The target was the protein with UniProt accession A8XHQ1. Its binding site combined a helix, an exposed strand and the neighbouring sheet surface.

Target sequence: MVQIWQMEPYPCGDPRLPHHLFPPKKITPDELSKRTGTLYWKLDTLDQVALAKRLTTLKLEHNFKKEDIFTLDAETTANFDDKIEELFEESSVPFEQARMIIEGSAYYDVEDKNGQWVRIFCEYGDLILIPSNTCFRFTTTPKNFVKMRRFYKEEEGN

Starting minibinder, 87 residues: SKTYRIEIRIEFDSPLEALEKAELFFIKLAEIAREHGLTIRVEIRETEDGKIEIRFEIEGVSEEVAREIAELIREYFPDAEVEIRKE

Backbone model:
Amino acid sequence: MVQIWQMEPYPCGDPRLPHHLFPPKKITPDELSKRTGTLYWKLDTLDQVALAKRLTTLKLEHNFKKEDIFTLDAETTANFDDKIEELFEESSVPFEQARMIIEGSAYYDVEDKNGQWVRIFCEYGDLILIPSNTCFRFTTTPKNFVKMRRFYKEEEGN
Amino acid sequence: SKTYRIEIRIEFDSPLEALEKAELFFIKLAEIAREHGLTIRVEIRETEDGKIEIRFEIEGVSEEVAREIAELIREYFPDAEVEIRKE
């Protein structure tokens, strides 16, 4: 079961810590979708044929024309601390985007329509789709390592 | 430098099975990238004659890993255009 939780209202300190409420308030994928529009799937990475069919369908349904493999690793990434700080800045884009974790772990935070933040603990086989115009931010866990496939639409003028 | 950039171009008439095969190829390529720290970018476009072209760009490839990738290409898409340049 994917771990999703309500974030504390005024998180201080290292963003890579959990920042959940006390006691923690877990959130289901259905509640995540209702509050933020963000969709979640756990993909079966052991059945590569099924995975290929699922991802092909996803790319066709959402018109994803570009993708890459993104790695963030404290041991090998140049200027890791600066990149982590930059990636945690609140961001919003006028298109939907998808991310699939293929190694390591990361947090994706998404803001709901009441200004409250939920944190998604993403690890191997997790796929999320963040809708257009949704505020989000990204960080690793304290392990400081993630590899993911990032899916993009092709848009004129970038 | 002992690293190479590989470009792979695959073209087909857009049957669903070909797209799924290309995705399966990419899943296996991503496993190689995970093991060897490769950077991969992919672009899908429609050509002027209405075919689907998929381009893979792979950076940071050692000679040994390039051979592994070449074997995978031959298995999945023996007619793919492959360009290898030293970085």
């Amino acid at each position: 079961m994917v771990q999703i939780w309500q974030m504390e209202p005024y998180p201080c300190g290292d963003p890579r810590l959990p920042h959940h409420l006390f006691p923690p308030k877990k959130i289901t994928p259905d509640e995540l979708s209702k509050r933020t529009g963000t969709l979640y799937w756990k993909l079966d990475t052991l059945d590569q044929v099924a995975l290929a069919k699922r991802l092909t369908t996803l790319k066709l349904e959402h018109n994803f024309k570009k993708e890459d493999i993104f790695t963030l690793d404290a041991e090998t990434t140049a200027n890791f601390d600066d990149k982590i700080e930059e990636l945690f800045e609140e961001s919003s884009v006028p298109f939907e985007q998808a991310r699939m974790i293929i190694e390591g772990s990361a947090y994706y935070d998404v803001e709901d329509k009441n200004g409250q933040w939920v944190r998604i603990f993403c690890e191997y086989g997790d796929l999320i789709l963040i809708p257009s115009n949704t505020c989000f931010r990204f960080t690793t866990t304290p392990k400081n390592f993630v590899k993911m496939r990032r899916f993009y639409k092709e848009e004129e003028g970038n | 430098s002992k690293t190479y950039r590989i470009e792979i171009r695959i073209e087909f008439d857009s049957p669903l099975e070909a797209l799924e095969k290309a995705e399966l190829f990419f899943i296996k390529l991503a496993e190689i990238a995970r093991e060897h720290g490769l950077t991969i970018r992919v672009e899908i476009r429609e050509t002027e004659d209405g075919k689907i072209e998929i381009r893979f760009e792979i950076e940071g490839v050692s000679e040994e890993v390039a051979r592994e990738i070449a074997e995978l290409i031959r298995e999945y898409f023996p007619d793919a255009e492959v360009e290898i340049r030293k970085e």

Every structure and effect on binding described here came from computation, not experiment.

The binder's first helix lay against the target's helix, while binder I40, V42 and I44 formed backbone hydrogen bonds with target I69, E67 and K65. Each design introduced mutations into the best binder so far, called the reference.

## Design 1: F26L, E63P, V65Q

Binder F26, in the first helix, rested against target E67, I69 and R149; E63 and V65, in the binder's second helix, made no lasting contact. Predicted binding was judged about equivalent, so the reference stayed. The smaller L26 only grazed target K59, E67 and R149, suggesting that the ring was dispensable.

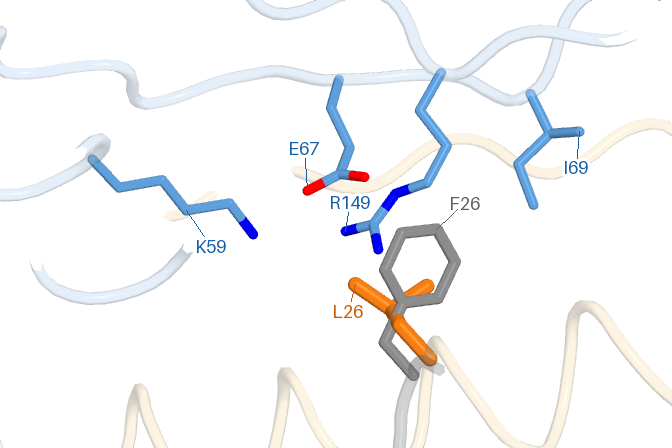
F26L near target K59, E67, I69 and R149, with the old side chain gray, the new one orange and target residues blue. Here and below, any dashes link polar atoms that lie close in one sampled model; some don't hold up in repeat predictions, and the text doesn't count them.

## Design 2: F26L, L72R

F26L was paired with a mutation of second-helix L72, which had no stable target contact. Edited this way, the binder was expected to bind far less strongly and was dropped. L26 behaved as before and R72 found no partner, so the contacts did not explain the loss. A charge at 72 may have disturbed the binder's own packing.

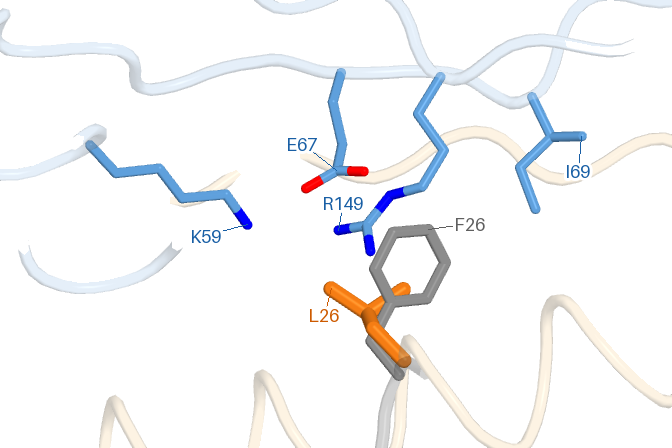
F26L beside target K59, E67, I69 and R149.

## Design 3: S14D, F26L

Here F26L came with a mutation of S14, a loop residue outside the interface. By the model's reckoning, this binder was about as good as the reference, which was kept. D14 did not engage the target and L26 touched it lightly; both seemed tolerated.

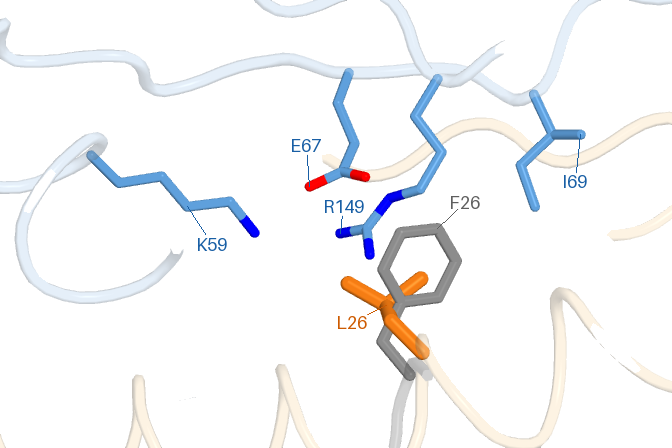
F26L with target K59, E67, I69 and R149.

## Design 4: I40F

I40, on the binder's second strand, met target I69 through both backbone and side chain. With phenylalanine there, predicted engagement intensified, and this design became the reference. F40 kept those contacts and also reached target E67, while binder F26 lost its packing against E67 and I69. The larger ring probably took over that patch.

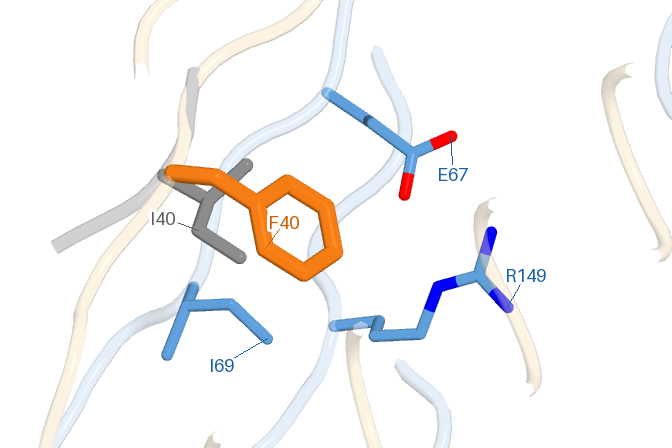
I40F near target E67, I69 and R149.

## Design 5: F26L, F40I, L72F

These mutations replaced F26, now only brushing target K59 and R149; F40, lying against target E67 and I69; and the noncontacting L72. The computed effect was strongly unfavorable, and none was kept. I40 no longer reached target E67, undoing the previous gain. Since both designs that replaced L72 fared badly, the fold may also have needed that leucine, although neither isolated it.

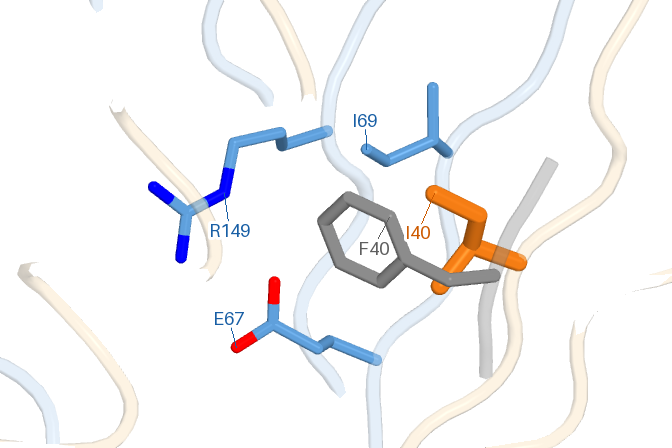
F40I near target E67, I69 and R149.

## Design 6: F26L

F26, with its light touch on target K59 and R149, was now mutated alone. What this did to predicted binding was leave it about as it was, and the reference stood. L26 skimmed target K59, E67 and R149. With F40 present, a ring at 26 apparently added little.

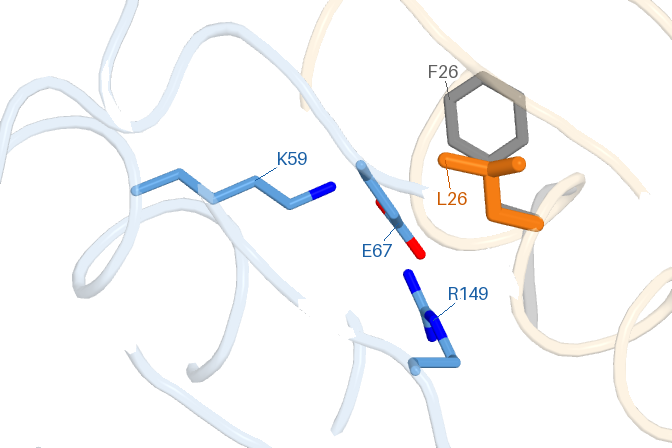
F26L beside target K59, E67 and R149.

## Design 7: L38V, F40I

Binder L38, in the loop before the second strand, grazed target I69 and K147, while F40 covered target E67 and I69. Modelled binding was judged better, making this the reference. V38 had no persistent contact, and binder F26 again settled against target E67 and I69.

Because F40I restored the original residue, this design differed from the start only by L38V, which therefore earned the credit. A compact, beta-branched side chain may have helped the loop position the helix and strand.

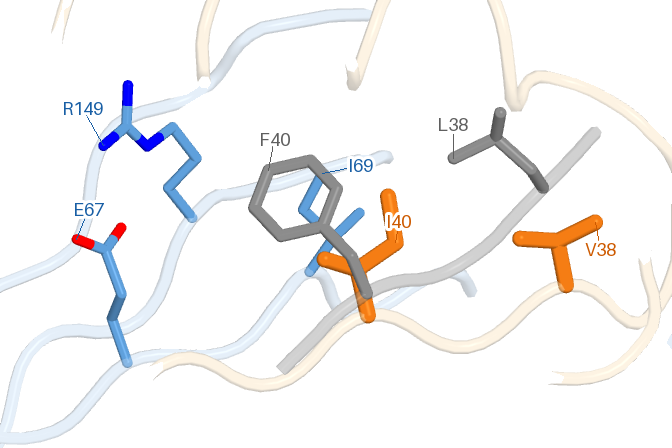
F40I and L38V with target E67, I69 and R149.

## Design 8: F26L, V38L, T39K

Binder F26 lay against target E67, I69 and R149, whereas V38 and its strand neighbour T39 had no stable partners. With these mutations, the binder was predicted to bind far less strongly and was discarded. It could not be placed reliably on the target, so its contacts were unknown. Losing adjacent beta-branched residues may have unsettled the start of the strand.

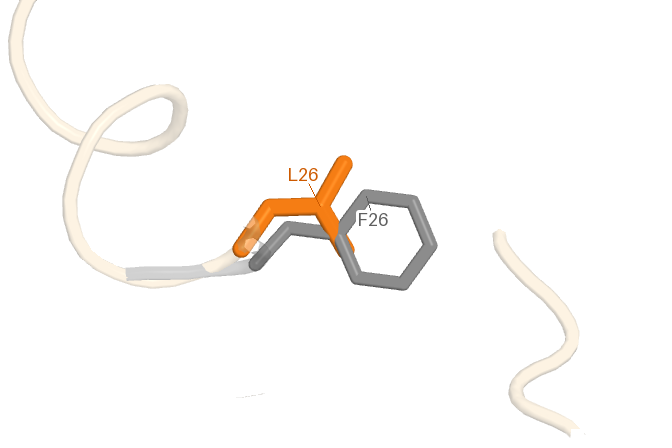
F26L, with the old binder laid onto the new pose and no target residue near enough to draw.

## Design 9: F26L, E31M, V38L

F26L and V38L returned with a mutation of first-helix E31, which hydrogen-bonded to target Q48. The model rated this a weaker binder, and the reference stayed. M31 merely brushed Q48, and L26 sat loosely. The lost hydrogen bond or the return of L38 could have been responsible.

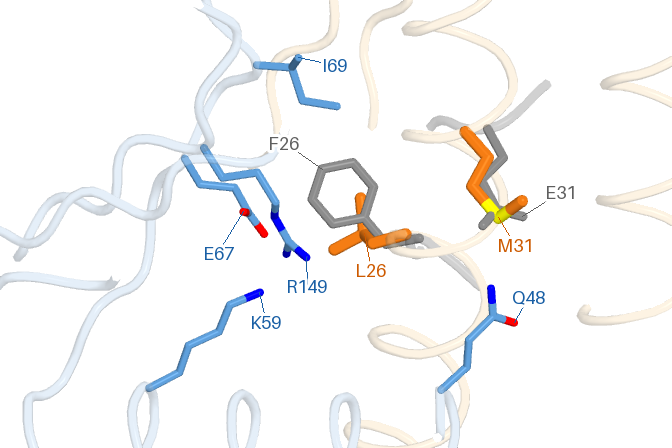
F26L and E31M with target Q48, K59, E67, I69 and R149.

## Design 10: V38I, E57T

Neither V38 nor E57, on the binder's third strand, consistently touched the target. Predicted engagement remained about steady, leaving the reference in place. The new residues also stayed out of contact. Isoleucine branches like valine, which fitted the idea that shape mattered at 38.

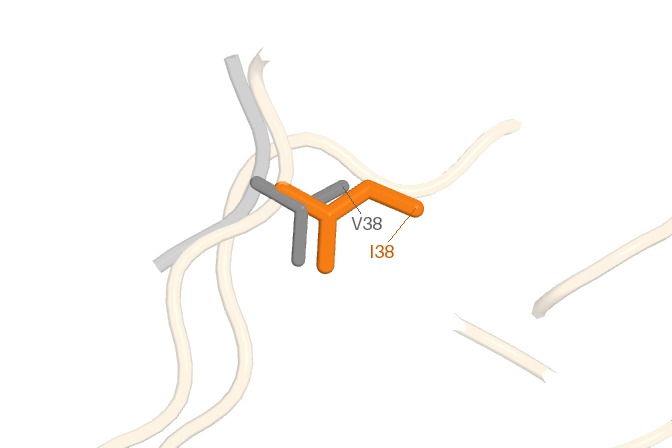
V38I, with no target residue near enough to draw.

## Design 11: F26L, V38L, T39V

This design again removed the ring facing target E67, I69 and R149 and changed the noncontacting binder residues V38 and T39. The modelled effect was unfavorable, and it was set aside. L26 leaned on target R149 alone, while L38 and V39 made no lasting contact. Branching survived at 39, so L38 was a plausible, though unisolated, cause.

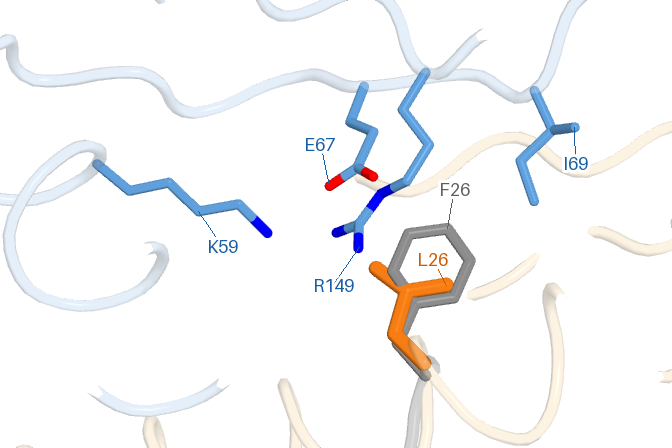
F26L near target K59, E67, I69 and R149.

## Design 12: F26L, V38L, R41Y

F26L and V38L were joined by a mutation of second-strand R41, which lightly touched target E67 and D68. What the combination did to predicted binding was weaken it greatly, so the reference held. Y41 settled against target D68, and L38 grazed target I69 and T71. Leucine at 38 was again suspect, but the contacts did not explain the size of the loss.

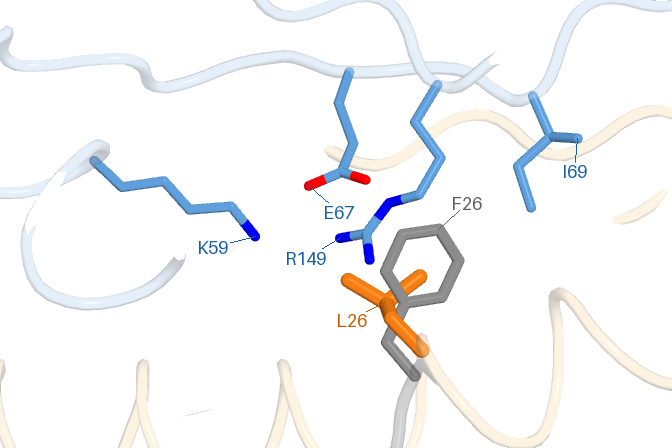
F26L alongside target K59, E67, I69 and R149.

## Design 13: F26M, A30V, I32L, V38I, R41Y

In the binder's first helix, F26 contacted target E67, I69 and R149, and A30 just reached target I69. Binder I32 and V38 had no regular partners, and R41 brushed target E67 and D68. Computed binding was judged slightly better, and all five mutations entered the reference.

M26 lay against target E67 and I69, V30 against I102 and R149, and Y41 against K66. Flexible methionine and the added bulk of valine may have fitted the sheet surface more closely, but no single mutation could be credited.

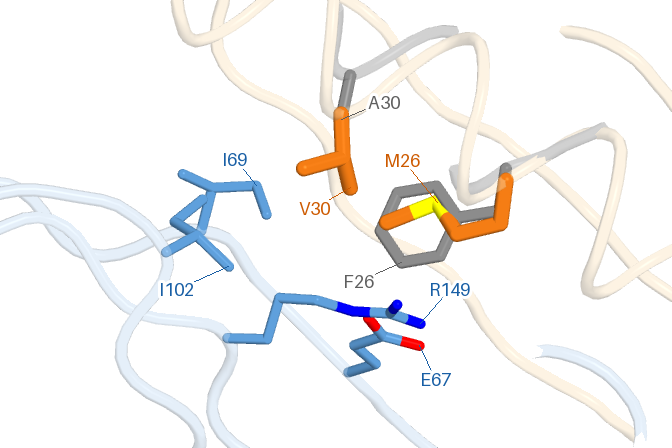
F26M and A30V with target E67, I69, I102 and R149.

## Design 14: M26K

Binder M26 rested on target E67 and I69. Given lysine instead, the binder was expected to bind far less strongly, so methionine stayed. K26 formed a salt bridge with target E67, but lost I69 and sat close to the positive R149. Repulsion and the cost of partly burying a charge probably outweighed the new pairing.

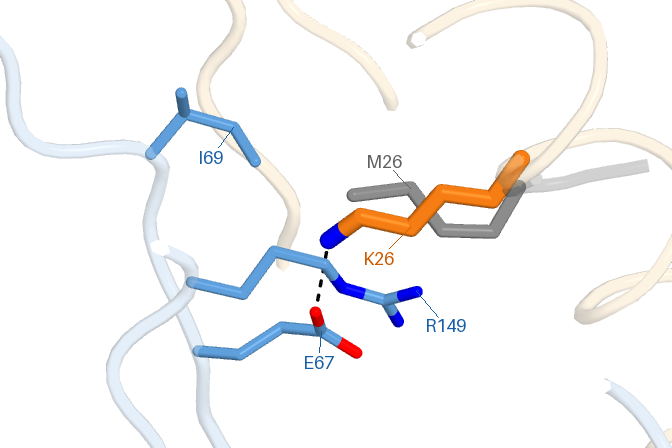
M26K near target E67, I69 and R149.

## Design 15: E20D

First-helix E20 lay against target K53 and T56. By the model's estimate, the variant bound about as well as the reference, and E20 was retained. The shorter D20 lost target K53 but hydrogen-bonded to T56, plausibly an even trade.

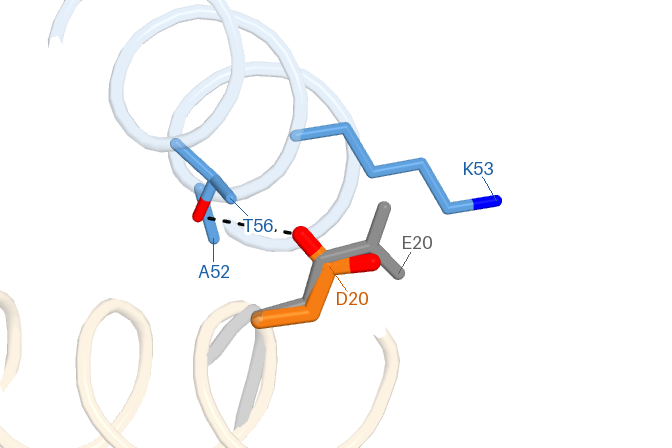
E20D near target A52, K53 and T56.

## The best design and its lessons

Design 13 was best overall, with far better predicted binding than the start and a confidently modelled interface. Relative to the start, it carried F26M, A30V, I32L, L38I and R41Y.

Final sequence: SKTYRIEIRIEFDSPLEALEKAELFMIKLVELAREHGITIYVEIRETEDGKIEIRFEIEGVSEEVAREIAELIREYFPDAEVEIRKE

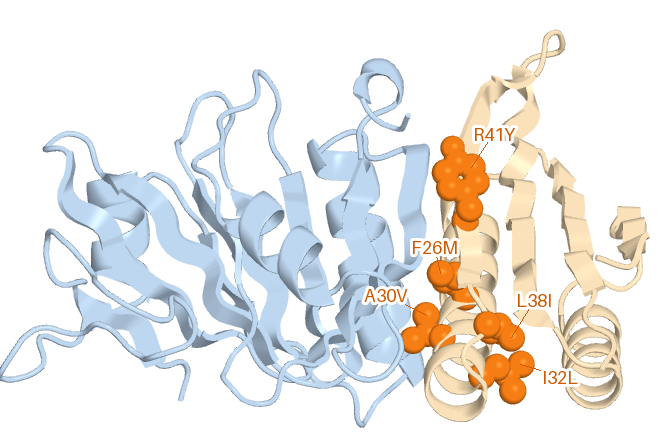
The final complex, with the target pale blue, the binder pale orange and side chains that differ from the start as orange spheres.

The predictions favored a binder that paired a strand with the target and laid a helix alongside. Binder positions 40, 42 and 44 supplied backbone hydrogen bonds to target I69, E67 and K65, with isoleucine or phenylalanine serving at 40. On the binder's helix, nonpolar L19, L24 and I27 met the target's helix, E23 formed salt bridges with target K59 and R149, and K28 hydrogen-bonded to target Q48. Binder M26 and V30 covered the sheet around target I69 and I102.

Binder position 26 accepted phenylalanine, leucine or methionine, suggesting that nonpolar character mattered more than a ring. At 38, the predictions favored valine or isoleucine even without direct target contact. They argued against lysine at 26, leucine at 38 and, less certainly, replacing the binder's L72.